The target was the N-terminal domain of a putative bacterial PilT protein. Its binding site was a largely helical surface bordered by loops, with a nonpolar patch and many charged side chains, most of them acidic.

Target sequence: MKVVIDTSALIAVVLGEEHRDRIIRQTEGADLIAPETLHWEVGNAFSAMFTRDRLGLDAAVEALRRYDEIPIQWVEVALDDALRVSDRHDLYAYDAYMLVAARRHQAPLLTLDEGLKEAARESDIDLLEV

Starting binder, an 85-residue minibinder: NEDEEEFNAKLEAAKAEIKSLAKELGFSDEEIEEFLSDFEKKANKGMAAYLDNGMSFALFLAAQRDLESAEHRALNRIRKKARKR

Computed backbone of the complex, before any changes:
Amino acid sequence: MKVVIDTSALIAVVLGEEHRDRIIRQTEGADLIAPETLHWEVGNAFSAMFTRDRLGLDAAVEALRRYDEIPIQWVEVALDDALRVSDRHDLYAYDAYMLVAARRHQAPLLTLDEGLKEAARESDIDLLEV
Amino acid sequence: NEDEEEFNAKLEAAKAEIKSLAKELGFSDEEIEEFLSDFEKKANKGMAAYLDNGMSFALFLAAQRDLESAEHRALNRIRKKARKR
């Protein structure tokens, strides 16, 4: 089974946060896929943690090790498809990429982002509940 | 807490921007309040999830993105409605 994972869910796992165990259970035996932009968004999340003094160096190194160990299959998203979805749902491009990837691969979406969940429901994309 | 204060500051800034655009485009006070109410409802879902789930950093980041997404959607909807009038 393929599952599209977004930045919020991935960060919760690598930091060992409250949703970690539920996310692991829901993705057991699944092939995790994501648009390549996920990699850049993970970097942005770490930067935001450093800006807020929420993550020390040792914790950052450990989180990065955990991230590197997660097998993610990078998938392409056609920009015109992303623009059409973005316009239809008034979304930022990142959110549109997630929905296009889920549609193309007939995969459910796993996210903690309430706005992206709403957009997925409006687009008839299945959500993994966590 | 500092996460809530940061979010609320951004929320108030977004409300001011939405109100300003709707006024510029000629919407009534009643229409403006509807835009703001819809925005606040959507923007606060992520913060509610954060507060209800241990105030994790992943949910704080998701709440910040949710606020930004809700503002983007509100501004776009205001512009689209103005063009159809």

All structures and binding effects were computed rather than measured, and may be mistaken. Each design mutated the baseline, the best binder so far, and was compared with it.

## Design 1

Introducing Ala58Ile + Arg65Ile was predicted to lower binding sharply, and no reliable pose emerged. Both positions lay in the binder's third helix, where Ala58 had nestled against target Ile11 and Ala12, and Arg65 had formed a salt bridge with target Glu41. Isoleucine may have crowded the first site and could not supply the charge at the second.

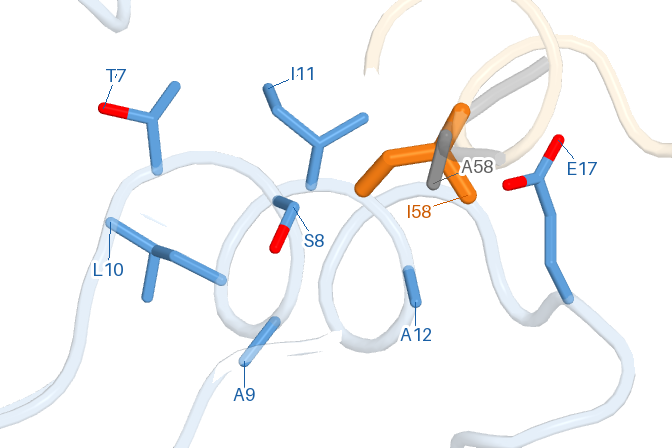
Ala58Ile overlaid on the baseline pose near target Ile11, Ala12 and Glu17, with the old side chain gray, the new one orange and target residues blue. Only one of the repeated predictions is pictured each time, with dashes for its possible hydrogen bonds; the text follows the consensus of the predictions, so the two can differ.

## Design 2

In this model, Ala58Asp + Leu59Pro left the binder much worse at binding, with its placement uncertain. Aspartate brought charge to a nonpolar contact. Proline replaced the leucine resting on target Leu112 and may also have distorted the local backbone.

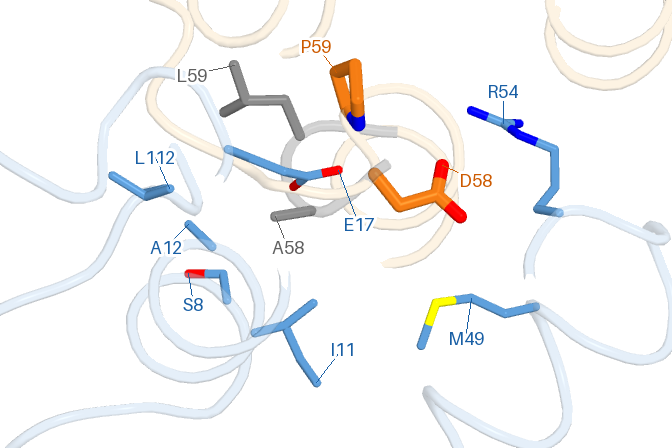
Ala58Asp + Leu59Pro overlaid on the baseline pose near target Ile11, Ala12 and Leu112.

## Design 3

For Phe60Gly + Asp66Glu, the predicted result was weaker binding. Glycine gave up the third-helix ring that had lain against target Arg52, and binder Leu61 lost contact with target Ala45. Glu66 kept its hydrogen bond to the target's Gly115 backbone and added packing, but still held a negative charge near target Asp113.

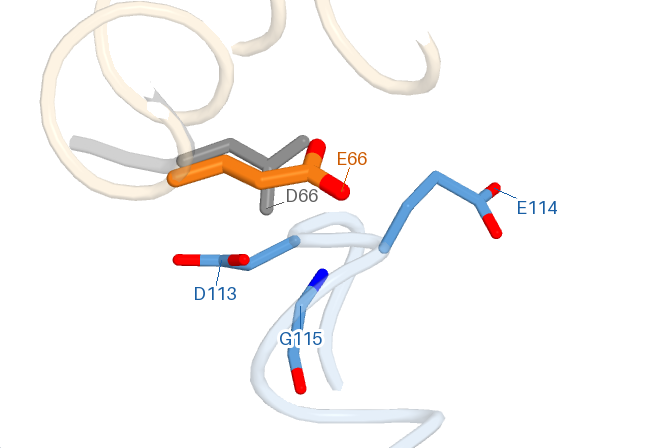
Asp66Glu beside target Asp113, Glu114 and Gly115.

## Design 4

The predicted outcome of Phe60Tyr + Arg73Gly was essentially unchanged affinity. Tyrosine preserved the aromatic contact with target Arg52. Farther along the helix, Gly73 gave up most of the contact with target Asp90, but binder His72 and Asn76 gained hydrogen bonds to that loop, perhaps compensating. The starting binder remained the baseline.

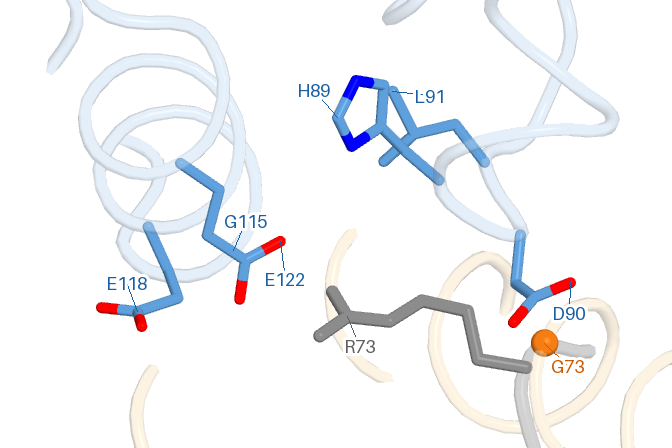
Arg73Gly near target Asp90 and Leu91.

## Design 5

Arg73Met + Lys80Ile appeared to impair predicted binding, leaving no dependable pose. Binder Lys80, near the end of the third helix, had formed salt bridges with target Asp87 and Asp90. Since Arg73 had been dispensable in design 4, losing the lysine was the likelier cause.

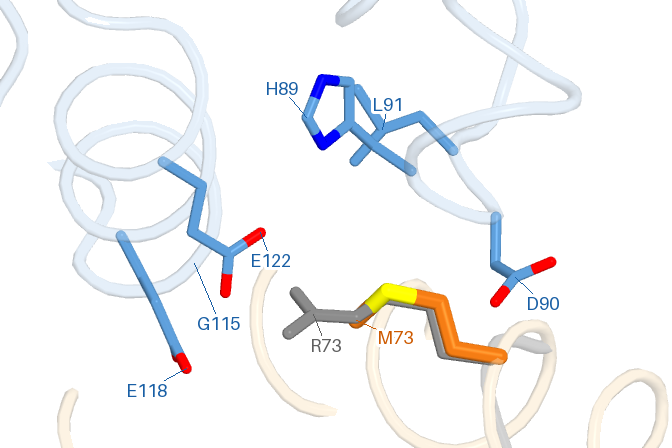
Arg73Met overlaid on the baseline pose near target Asp90 and Leu91.

## Design 6

Introducing Ala49Arg + Arg65Leu was expected to reduce binding greatly, and the binder could not be placed reliably. Ala49, in the second helix, had only grazed target Glu114. A positive charge there evidently did not rescue a binder lacking the Arg65 salt bridge, and its bulk may have added harm.

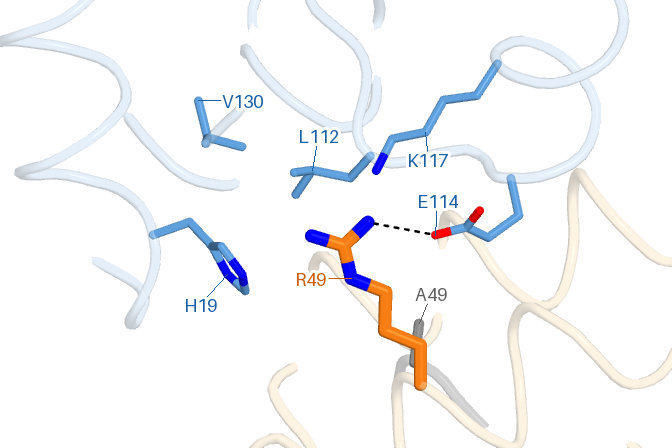
Ala49Arg near target Leu112, Glu114 and Lys117.

## Design 7

In this model, Lys10Arg + Glu68Asp left binding no better or worse. Lys10, in the first helix, had been close to the like-charged target Arg52, whereas Arg10 made no persistent contact. Asp68, in the third helix, still lay against target Tyr92 and added a hydrogen bond to it through its backbone. Neither conservative change was carried forward.

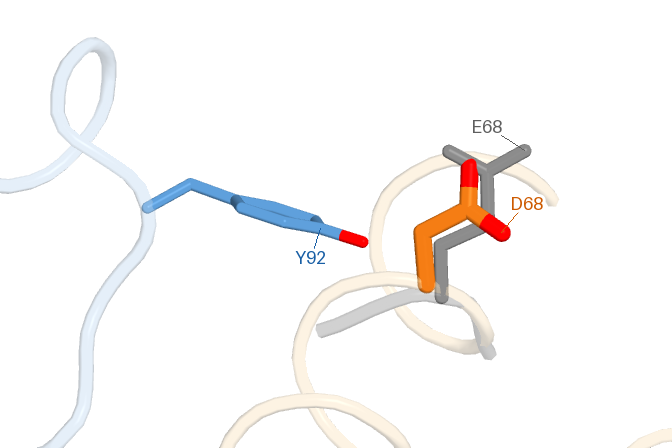
Glu68Asp beside target Tyr92.

## Design 8

For Glu6Asp + Ala62Asn, the computed result was much poorer binding, with no settled pose. Binder Glu6 had reached from the first helix to pair with target Arg52, and aspartate may have been too short. Ala62, in the third helix, had packed against target Asp113, possibly leaving little room for asparagine.

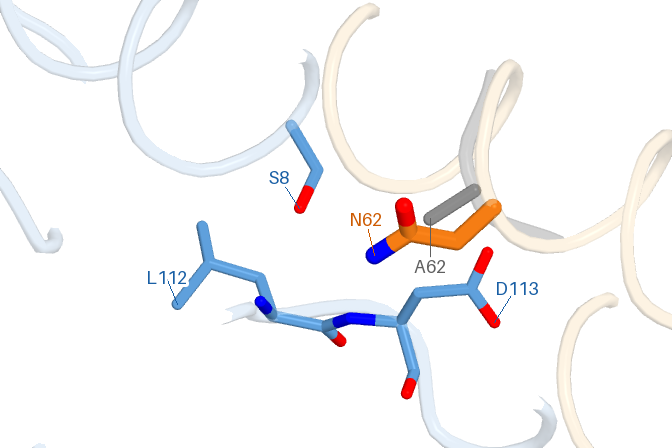
Ala62Asn near target Ser8, Leu112 and Asp113.

## Design 9

The predicted outcome of Leu59Trp + Arg65Met was a loss of affinity. Tryptophan maintained the packing on target Leu112, but methionine lost the salt bridge to Glu41 and only brushed target Asp6, Tyr94 and Asp113. These acidic surroundings suggested that a long side chain at position 65 also needed a positive charge.

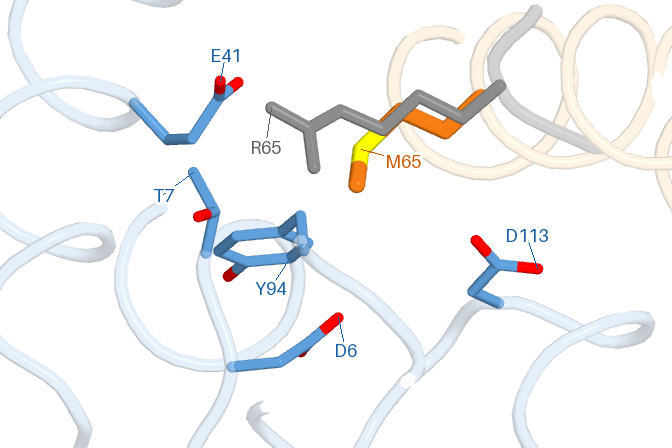
Arg65Met among target Asp6, Glu41, Tyr94 and Asp113.

## Design 10

Ala62Arg + Lys80Pro appeared to impair modelled binding severely, and no trustworthy pose resulted. Arginine complemented target Asp113 in charge but was perhaps too large for the space alanine had occupied. Proline removed the Lys80 salt bridges and probably disrupted the helix.

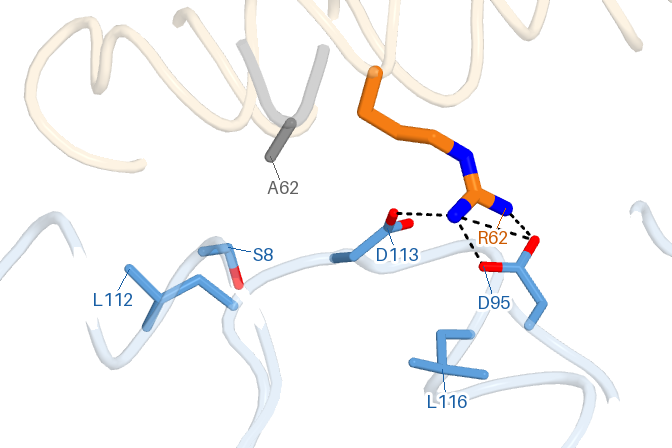
Ala62Arg near target Ser8, Leu112 and Asp113.

## Design 11

Introducing Phe57Ala + Arg65Leu was predicted to weaken binding markedly, leaving the pose unresolved. Phe57, at the start of the third helix, had covered target Ala48, Met49, Arg52 and Arg54, a surface alanine could not span. Because the Arg65 salt bridge was removed too, the ring's own importance remained unclear.

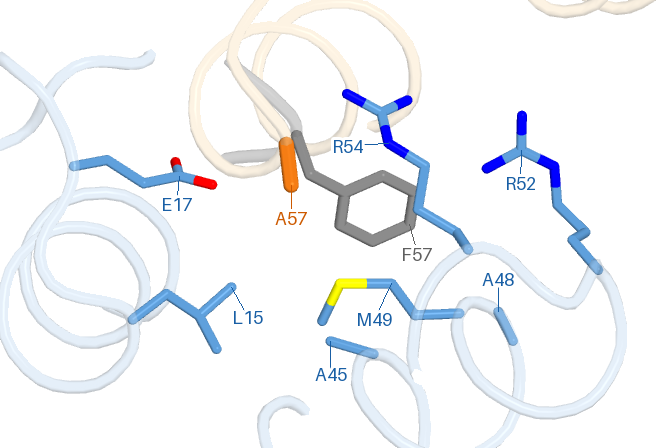
Phe57Ala near target Ala48, Met49, Arg52 and Arg54.

## Design 12

In this model, Asp3Gln + Ser56Asn left the binder far worse at binding, without a credible pose. Glutamine removed the first-helix charge that had paired with target Arg54. Asparagine enlarged the loop residue just before the third helix, where serine had touched target Glu17. Either could have been responsible.

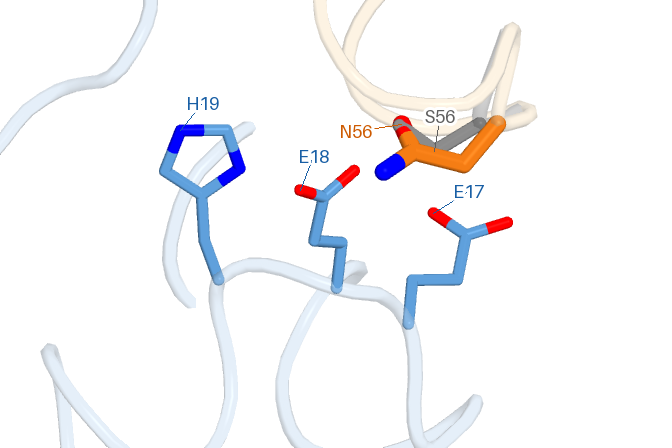
Ser56Asn near target Glu17, Glu18 and His19.

## Design 13

For Lys42Arg + Ser56Thr, the expected result was better binding. Arg42, in the second helix, only skimmed target Glu118, as lysine had, and Thr56 lay against target Glu17, as serine had. These contacts did not explain the gain. Both mutations entered the baseline.

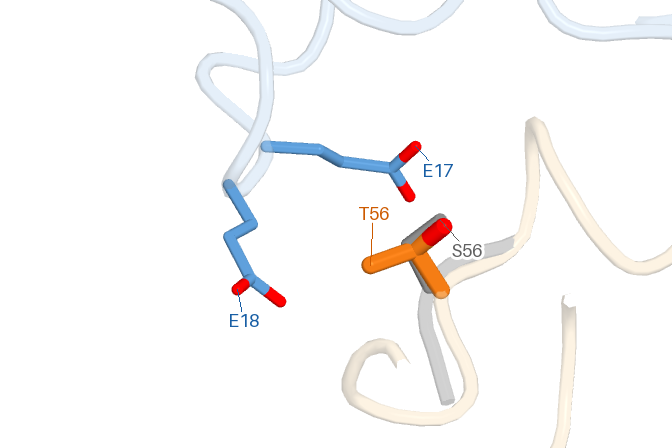
Ser56Thr beside target Glu17 and Glu18.

## Design 14

The predicted outcome of Met47Ile + Phe57Asp was lower affinity. Second-helix position 47 made no lasting target contact with either side chain. Asp57 kept the backbone hydrogen bond to target Glu17 and the contact with Met49, but lost the ring's packing on Leu15 and Ala48 and placed a like charge near Glu17.

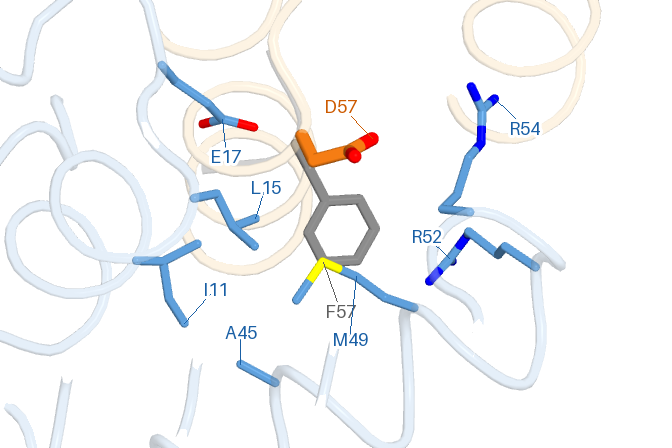
Phe57Asp near target Leu15, Glu17 and Met49.

## Design 15

Ala62Arg + Arg65Glu appeared to impair predicted binding greatly, with no reliable pose. In the current baseline, binder Arg65 paired with both target Glu41 and Asp95 and lay against Tyr94. Glutamate probably turned that attraction into repulsion, while arginine again risked crowding position 62.

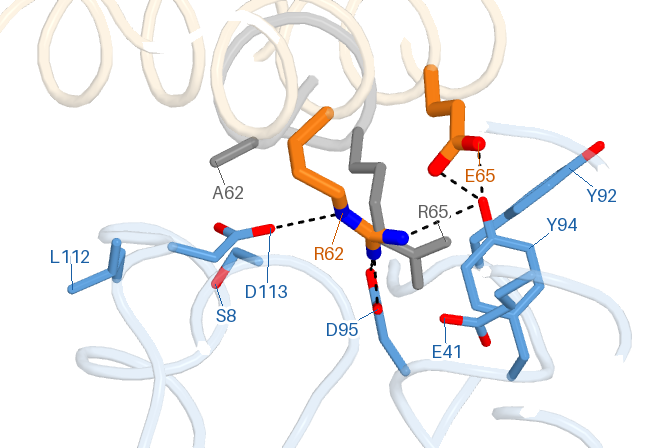
Ala62Arg + Arg65Glu near target Glu41, Asp95 and Asp113.

## Design 16

Introducing Phe57Asp + Asp66Thr was predicted to raise binding. Asp57 again sat near target Glu17, but this time also formed a salt bridge with target Arg54. Neutral Thr66 replaced the repulsion from target Asp113 with a hydrogen bond, and both packed against Glu114 and Gly115 and bonded to their backbone. Binder Asp3 and Thr56 gained contacts with target Arg52 and Glu17, respectively.

The contrast with design 14 suggested a benefit from Thr66, although Met47Ile also distinguished the two designs. Both mutations joined the baseline.

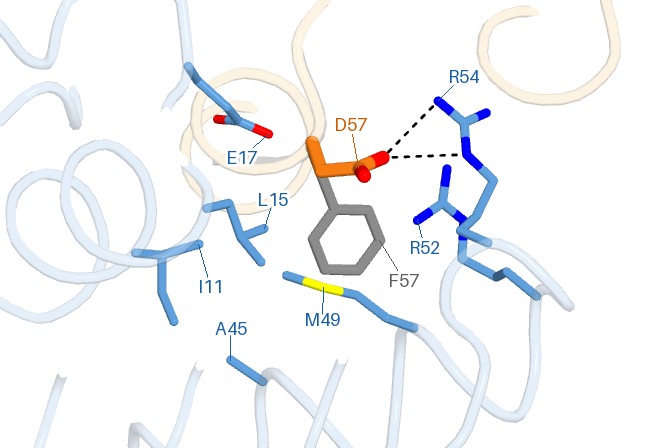
Phe57Asp near target Glu17, Met49 and Arg54.

## Design 17

In this model, Leu61Phe + Thr66Asn left the binder better at binding. Leu61 had touched only target Ala45, whereas phenylalanine also reached Thr7, Ser8, Ile11 and Glu41. Asn66 retained just the hydrogen bond to the Gly115 backbone, and a few peripheral contacts disappeared. The ring's broader packing was therefore the more plausible source of the gain. This design became the baseline.

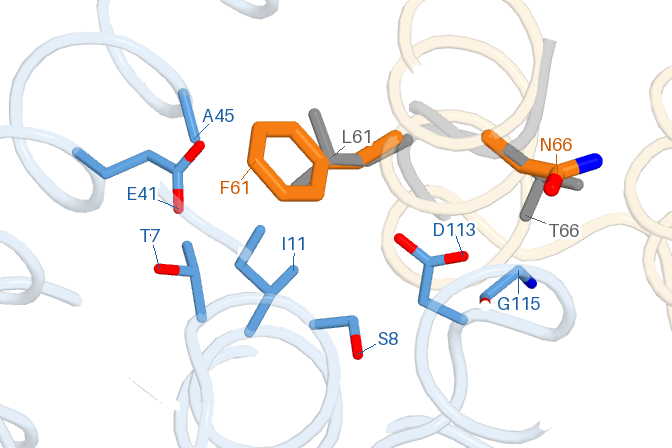
Leu61Phe + Thr66Asn among target Thr7, Ser8, Ile11, Glu41, Ala45 and Gly115.

## Design 18

For Ala58Glu + His72Phe, the predicted result was much weaker binding. Glu58 reached target Leu112 and hydrogen-bonded to His19, but put a charge against Ile11 and Ala12. The backbone bond from position 58 to target Glu17 vanished, as did the Thr56 contacts with that residue. Phe72 packed along target Asp90 to Tyr92 but lost histidine's hydrogen bond to the Leu91 backbone. The added packing apparently could not offset these costs.

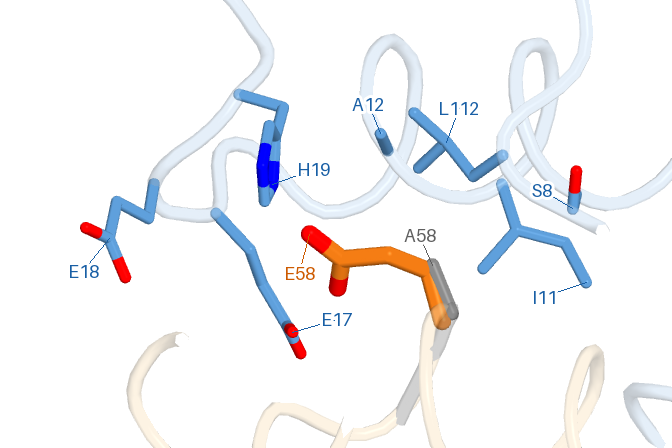
Ala58Glu near target Ile11, Ala12, Glu17 and His19.

## What the target favored

The best binder overall was design 17, carrying Lys42Arg + Ser56Thr + Phe57Asp + Leu61Phe + Asp66Asn. Its predicted binding far exceeded that of the starting binder, and its interface was modelled with confidence.

Final sequence: NEDEEEFNAKLEAAKAEIKSLAKELGFSDEEIEEFLSDFEKRANKGMAAYLDNGMTDALFFAAQRNLESAEHRALNRIRKKARKR

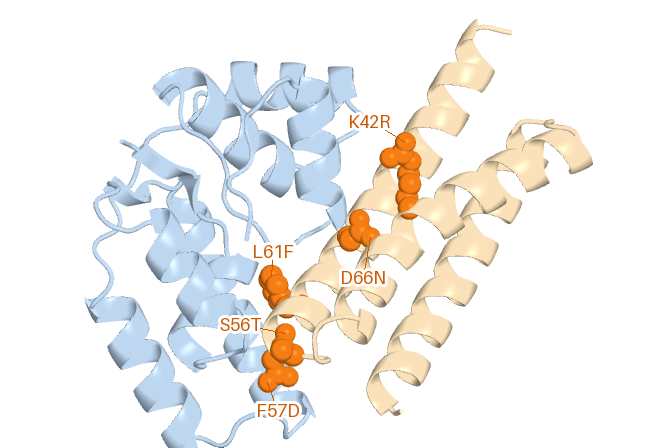
The final complex, with the target pale blue, the binder pale orange and side chains that differ from the start as orange spheres.

Because mutations came in pairs, preferences at single positions remained inferences. The predictions favored an interface carried by the binder's third helix, with small alanines at 58 and 62, leucine at 59 against target Leu112, an aromatic ring at 60 against Arg52, and phenylalanine at 61 between Ile11 and Ala45. They also favored threonine at 56 beside target Glu17, a neutral hydrogen-bonding residue at 66 beside Gly115, and histidine at 72 beside Leu91.

Complementary charges surrounded this core. Binder Arg65 met target Glu41, Lys80 met Asp87 and Asp90, and Arg42 and Lys45 met Glu118. Binder Asp3, Glu6 and, depending on context, Asp57 paired with the basic patch of target Arg52 and Arg54. The predictions argued against enlarging Ala58 or Ala62, placing proline in the third helix, or removing the charge of Lys80 or, most consistently, Arg65.